Designing a minibinder against a halobacterial HTH iclR-type domain-containing protein

A tryptophan closed the target chain, placing a large aromatic side chain at the tip of a long tail rich in aspartate. The target was an HTH iclR-type domain-containing protein from Halobacteria, possibly just one domain of it, and the binder was a helical miniprotein of 77 residues. All structures here were modeled, so every effect on binding is a prediction and not a measurement.

Target sequence: MTHRSAKIAAKAVEMSLRGEEFTVSDLARDESDPPSRQTIYRILDQLREDDWLVCEGDTWKPFVKPRMLADVDDDNDDTGRSIDLDW

Starting binder: SEEEELFSEEEVEELLKEMEELIEKLRKSNYKRYARILEFLIEELKENIDNPDMRDILYFVLLVFRDIVIEVLKKEQ

The two are predicted to dock like this:
Amino acid sequence: MTHRSAKIAAKAVEMSLRGEEFTVSDLARDESDPPSRQTIYRILDQLREDDWLVCEGDTWKPFVKPRMLADVDDDNDDTGRSIDLDW
Amino acid sequence: SEEEELFSEEEVEELLKEMEELIEKLRKSNYKRYARILEFLIEELKENIDNPDMRDILYFVLLVFRDIVIEVLKKEQ
């Protein structure tokens, strides 16, 4: 896997851990040198097969793995504010 | 440089040791959700050690969170 592809995949995983939905365009928008859209779709399909994501239409959403972490929310994590600001 | 080496098993091991230290610091500083995210990612990396693509993805995710966590812990000083 190339570095560019790994960065896009990591962004998708990061967004899913934050409970965010996204499109392929959302992933590519802020990258100065993104991989092709076809490559991005292949990456997202790998993440879908590994239970990170689900796709509805053109929108990718958190699935079992990131949702499991959100459901085990530790209410003592009051400093999660940094996550809300900088993700 | 244009070519980036994806990382070795030794690099993975070193990153995991660093993550364990950061988790300890996070828990002591009341950043429990960050600590749980790192723990989850570490377990996913270990479970996917034989899947090069997922291993590479999870390594980069850990690097992203490492940078976030380091900045957060720096501000607490």

In the starting model, the binder's second helix met target W52, K65, M68, L69 and parts of the tail. Its third helix lay against the target's N-terminal region and the stretch from Q46 to D50, and both helices reached target W87. Each mutant carried one mutation and was compared with the working design, meaning the best binder up to that point.

1. Introducing F to I at position 60 kept the binder's predicted affinity about the same. In the third helix, the phenylalanine had rested against target H3 and A6. The isoleucine kept A6 and exchanged H3 for A10, while binder F40 lost touch with target M68. A branched aliphatic group apparently covered this alanine-rich surface about as well as a ring did. The working design kept F60.

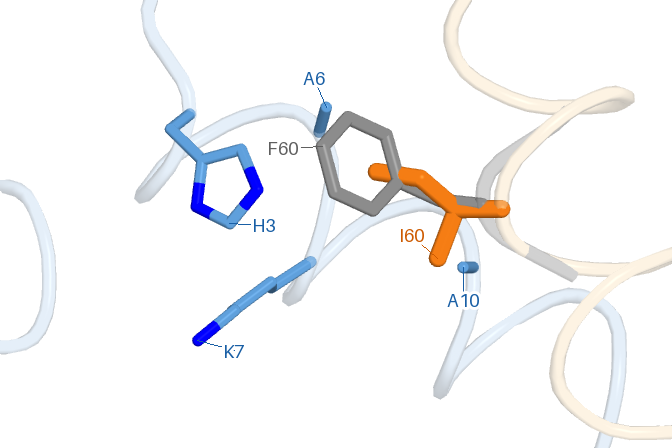
F to I at binder position 60, with the old side chain in gray, the new one in orange, and target H3, A6, K7 and A10 in blue. In every panel, a dashed line is a polar contact in that particular model; the text follows the consensus of the predictions, so the two can differ.

2. With I to M at position 57, the binder was predicted to hold the target about as firmly. The methionine retained this third-helix residue's contacts with target M1, A9 and L47, and also reached I43 and Q46. The pose shifted, however, bringing binder R33 and I37 to target L17 while binder F40, D53 and M54 each gave up a contact. Gains and losses may have canceled, and I57 stayed.

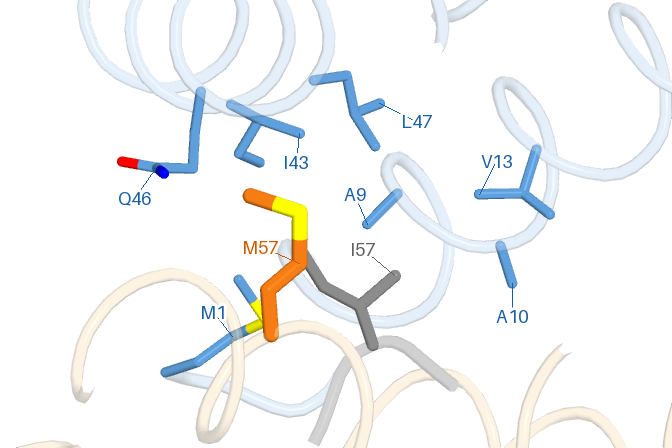
I to M at binder position 57, with target M1, A9, I43, Q46 and L47.

3. When D to Y at position 53 was applied, computed binding stayed flat. The aspartate, in the third helix, had touched target M1 and Q46 and formed a hydrogen bond with Q46. Tyrosine kept both neighbors but lost the bond. Either that bond was worth little or the ring's broader surface made up for it. The mutation was not carried forward.

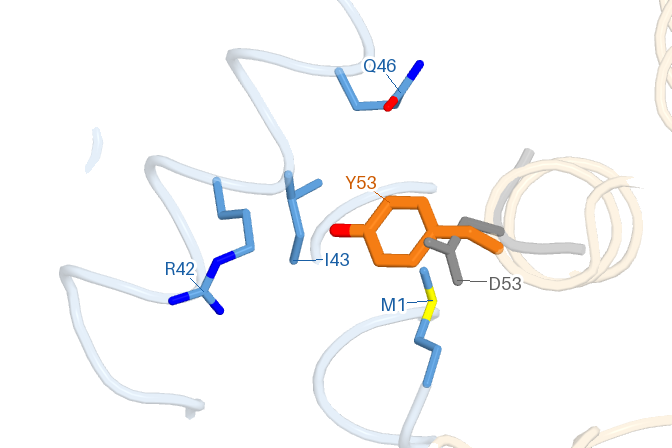
D to Y at binder position 53, with target M1, R42, I43 and Q46.

4. Introducing R to A at position 33 left the predicted affinity much as it was. This second-helix arginine had only grazed target L17, L69, A70 and D73, and the alanine was similarly loose beside D73 and S82. Elsewhere, binder I68 met target W87. A long charged side chain without a firm partner seemed to be dispensable at this stage, though the working design retained it.

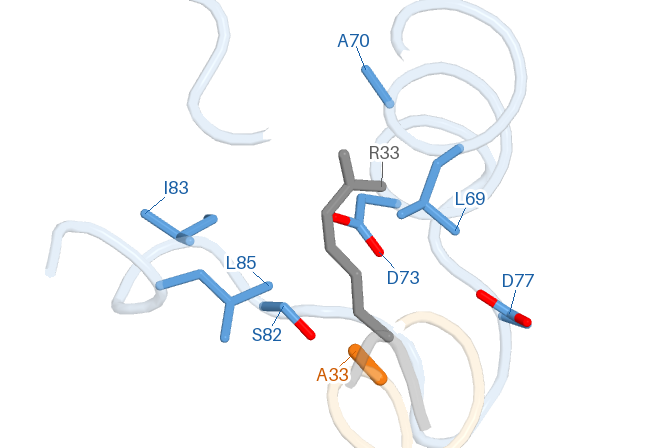
R to A at binder position 33, with target L69, A70, D73 and S82.

5. With F to M at position 65, the modeled binder held the target just about as firmly. The third-helix phenylalanine had lain against target E14, L17 and W87, whereas methionine reached only W87. This suggested that, in this background, a flexible hydrophobic group beside the tryptophan was enough. F65 remained.

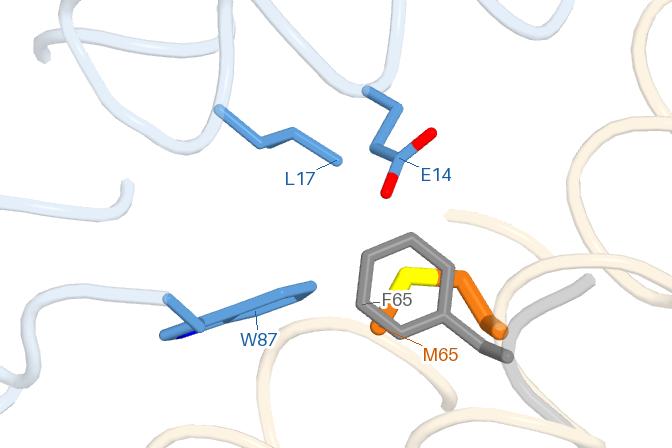
F to M at binder position 65, with target E14, L17 and W87.

6. When N to L at position 48 was applied, predicted binding held level. Both side chains, in the second helix, made only glancing contact with target D50. Leucine has little to offer a carboxylate, and the asparagine had apparently supplied little to lose. The working design was unchanged.

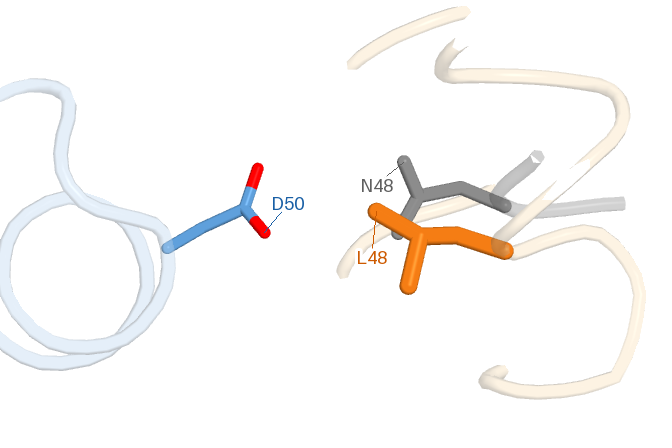
N to L at binder position 48, with target D50.

7. Introducing V to N at position 64 raised the predicted affinity by a large margin. The valine, in the third helix, had scarcely reached target E14, but the asparagine settled against it and formed a hydrogen bond. An amide can donate hydrogen bonds to a carboxylate, which a valine side chain cannot do. Nearby, binder V61 gained target E14 and W87 and binder I68 gained W87, although binder F65 lost target L17. The benefit probably came from giving the glutamate a polar partner, together with closer packing around the tryptophan. This mutant became the working design.

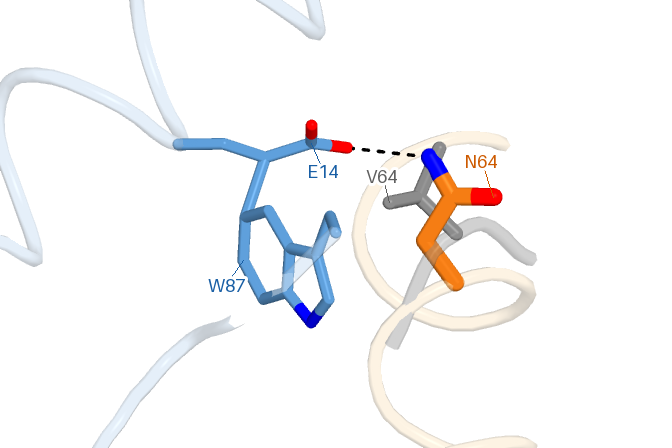
V to N at binder position 64, with target E14 and W87.

8. With F to L at position 40, the binder was predicted to hold the target more firmly. The second-helix phenylalanine had contacted target W52, K65, M68 and L69. Leucine kept only W52, and binder M54 picked up target Q46. The lost contacts did not explain an improvement, though a smaller hydrophobic residue may have let the helix sit more comfortably against W52. The working design now carried both N64 and L40.

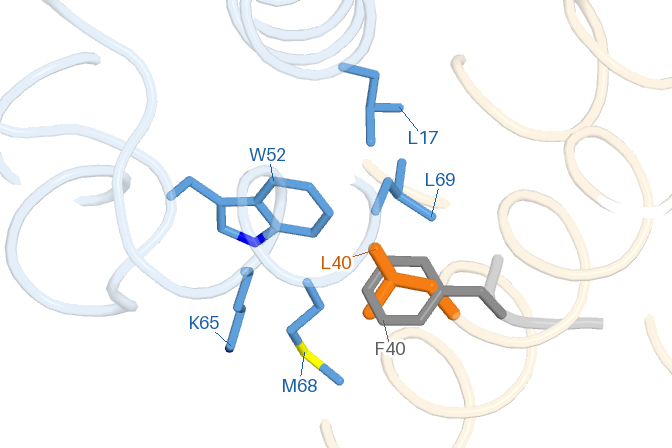
F to L at binder position 40, with target W52, K65, M68 and L69.

9. When S to V at position 29 was applied, computed binding stayed about the same. Neither residue, in the first helix, had a lasting contact with the target. Binder R36 gained target L69 and binder V72 gained target I83, but these indirect changes brought no clear advantage. S29 was kept.

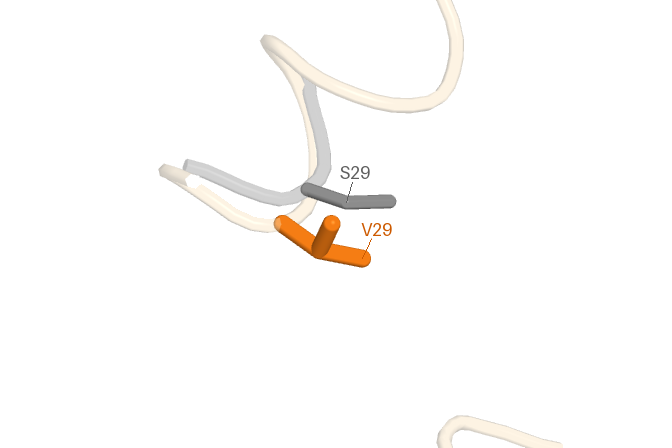
S to V at binder position 29, with no target residue near enough to be drawn.

10. Introducing F to M at position 65, this time alongside N64 and L40, lowered the predicted affinity. Both side chains touched target W87 alone, but binder L40 moved off target W52 and onto L69. The same mutation had been neutral in mutant 5, so methionine was not unsuitable in itself. The rigid ring may have mattered more in the revised interface, perhaps by helping to hold L40 against W52. The working design kept F65.

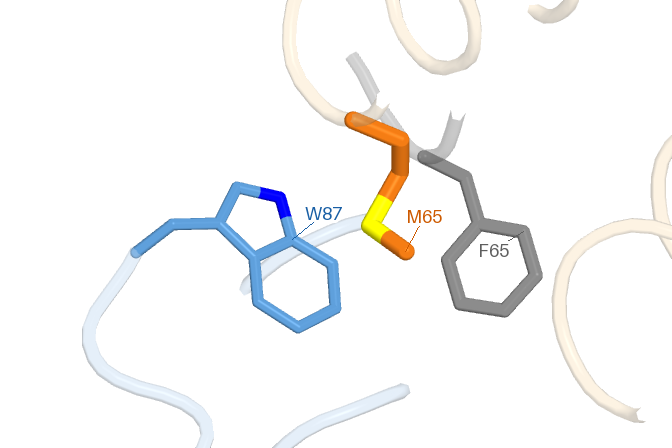
F to M at binder position 65, with target W87.

11. With K to R at position 32, the binder was expected to hold the target about as firmly. The second-helix lysine had only brushed target V72 and D75. With arginine, a hydrogen bond involving backbone formed to D75, and binder E44 no longer sat close to the like-charged target D50. Both changes looked favorable, yet neither registered, possibly because these polar groups were already well served by water. K32 stayed.

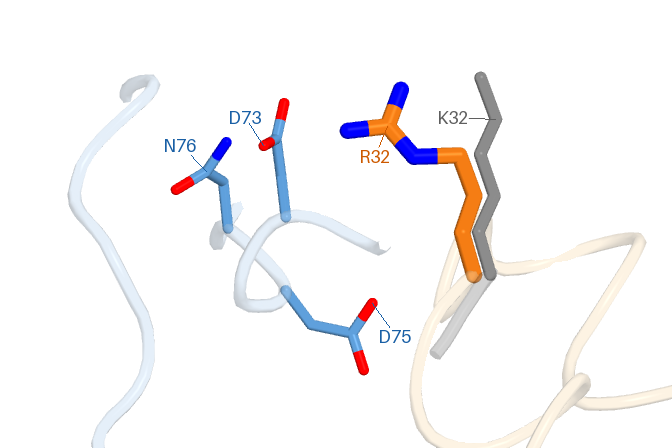
K to R at binder position 32, with target D73, D75 and N76.

12. When A to R at position 35 was applied, predicted binding stayed flat. Although this position lay in the second helix between two interface residues, neither side chain engaged the target steadily. An added positive charge evidently gained nothing from the acidic tail without reaching it. The mutation was set aside.

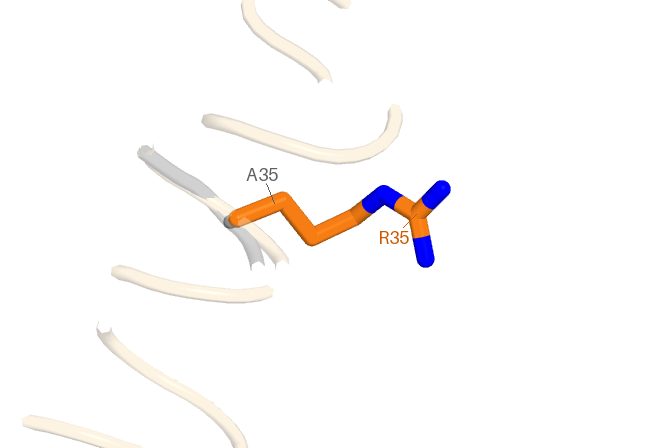
A to R at binder position 35, with no target residue near enough to be drawn.

13. Introducing E to D at position 9 preserved the predicted affinity. The mutation shortened a first-helix side chain while keeping its charge, and neither form made steady contact with the target, which probably accounted for the indifference. E9 was retained.

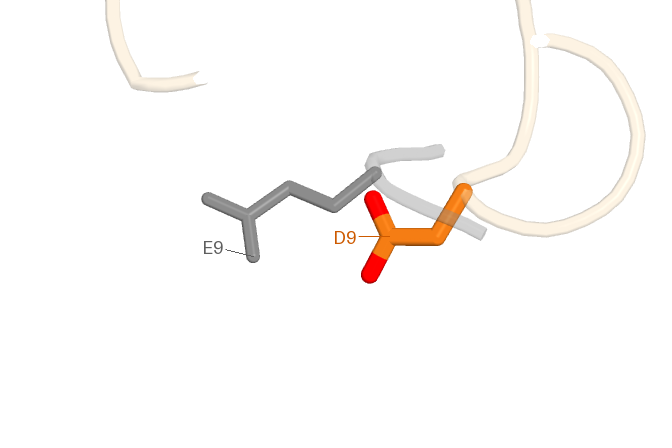
E to D at binder position 9, with no target residue near enough to be drawn.

14. With E to K at position 4, the modeled binder held the target about as firmly. In the binder's N-terminal loop, the glutamate had shared a backbone-to-backbone hydrogen bond with target M1. Lysine only skimmed M1, and binder F60 lost target A10. A bond between two chain ends, which are often mobile, may have contributed little. The working design kept E4.

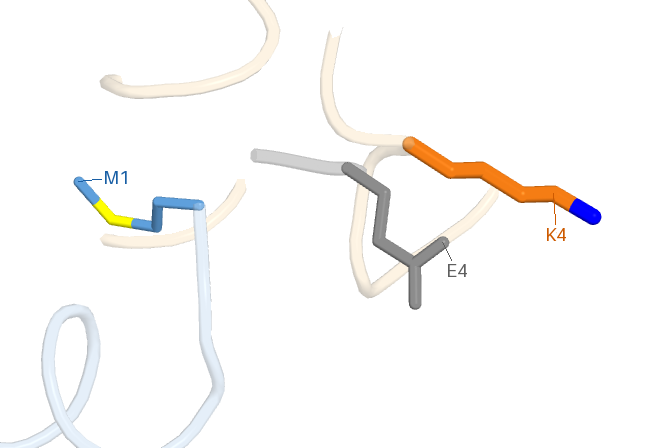
E to K at binder position 4, with target M1.

15. When E to R at position 4 was applied, computed binding again held level. Arginine likewise gave up the backbone hydrogen bond and stayed only loosely beside target M1, while binder V72 gained target L85. Together with the lysine mutant, this suggested that neither the bond nor the sign of the charge mattered much here. E4 remained.

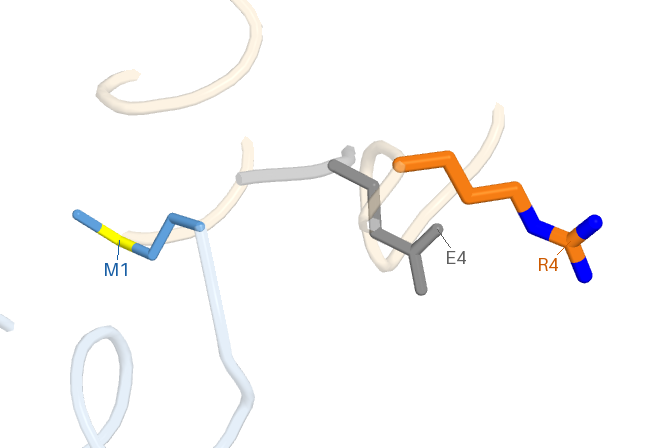
E to R at binder position 4, with target M1.

16. Introducing Y to A at position 34 lowered the predicted affinity sharply. The second-helix tyrosine had rested on target L85 in the tail, whereas the alanine met I83 and the pose shifted. Binder residues 29 to 31 took up contacts with target R81, but binder R33 lost its hydrogen bond to the backbone of target L69, binder I37 left L69, and binder L40 left target W52. The large ring had probably anchored the tail and kept the helix seated, a job too big for a methyl group. Y34 was kept.

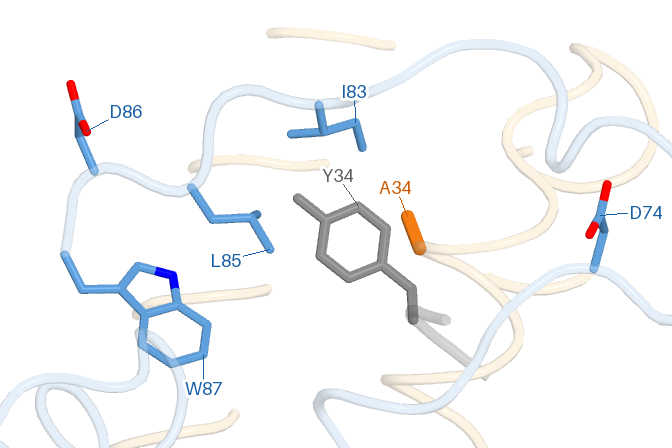
Y to A at binder position 34, with target I83, L85 and W87.

The best design overall was mutant 8, which combined V to N at position 64 with F to L at position 40. It was predicted to bind far better than the starting binder, and its interface was modeled with confidence.

Final binder: SEEEELFSEEEVEELLKEMEELIEKLRKSNYKRYARILELLIEELKENIDNPDMRDILYFVLLNFRDIVIEVLKKEQ

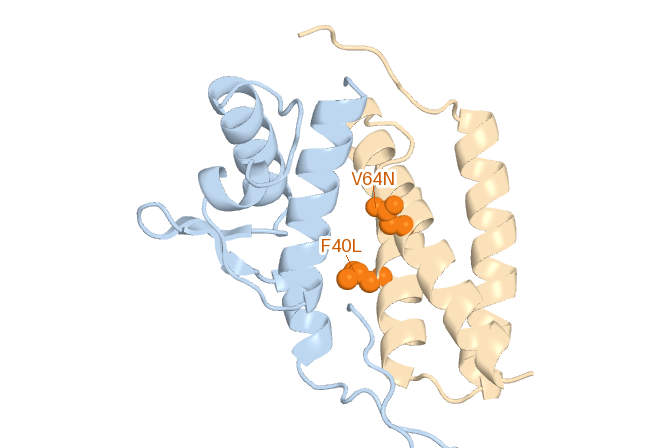
The whole final complex, with the target in pale blue, the binder in pale orange, and the side chains that differ from the start as orange spheres.

The predictions favored a largely hydrophobic interface with a well-placed polar partner for target E14, supplied by asparagine at binder position 64. They also favored leucine over phenylalanine at position 40 against target W52, and a large side chain such as tyrosine at position 34 against target L85. Around target W87 lay binder V61, F65 and I68, with phenylalanine preferred to methionine at position 65 once N64 and L40 were present. Binder positions 57 and 60 covered the target's N-terminal region and tolerated the hydrophobic alternatives tried. Binder I37 on target L69, binder M54 on target Q46 and L47, and the salt bridge from binder E44 to target K65 also supported the modeled interface, but were never mutated.

The mutations to avoid were shrinking position 34 to alanine and, in the final background, putting methionine at position 65. Both pulled binder L40 away from target W52 in the models. Changes at loosely engaged or distant positions, including added positive charge, brought no predicted gain, and extra contacts alone were a poor guide to what this target favored.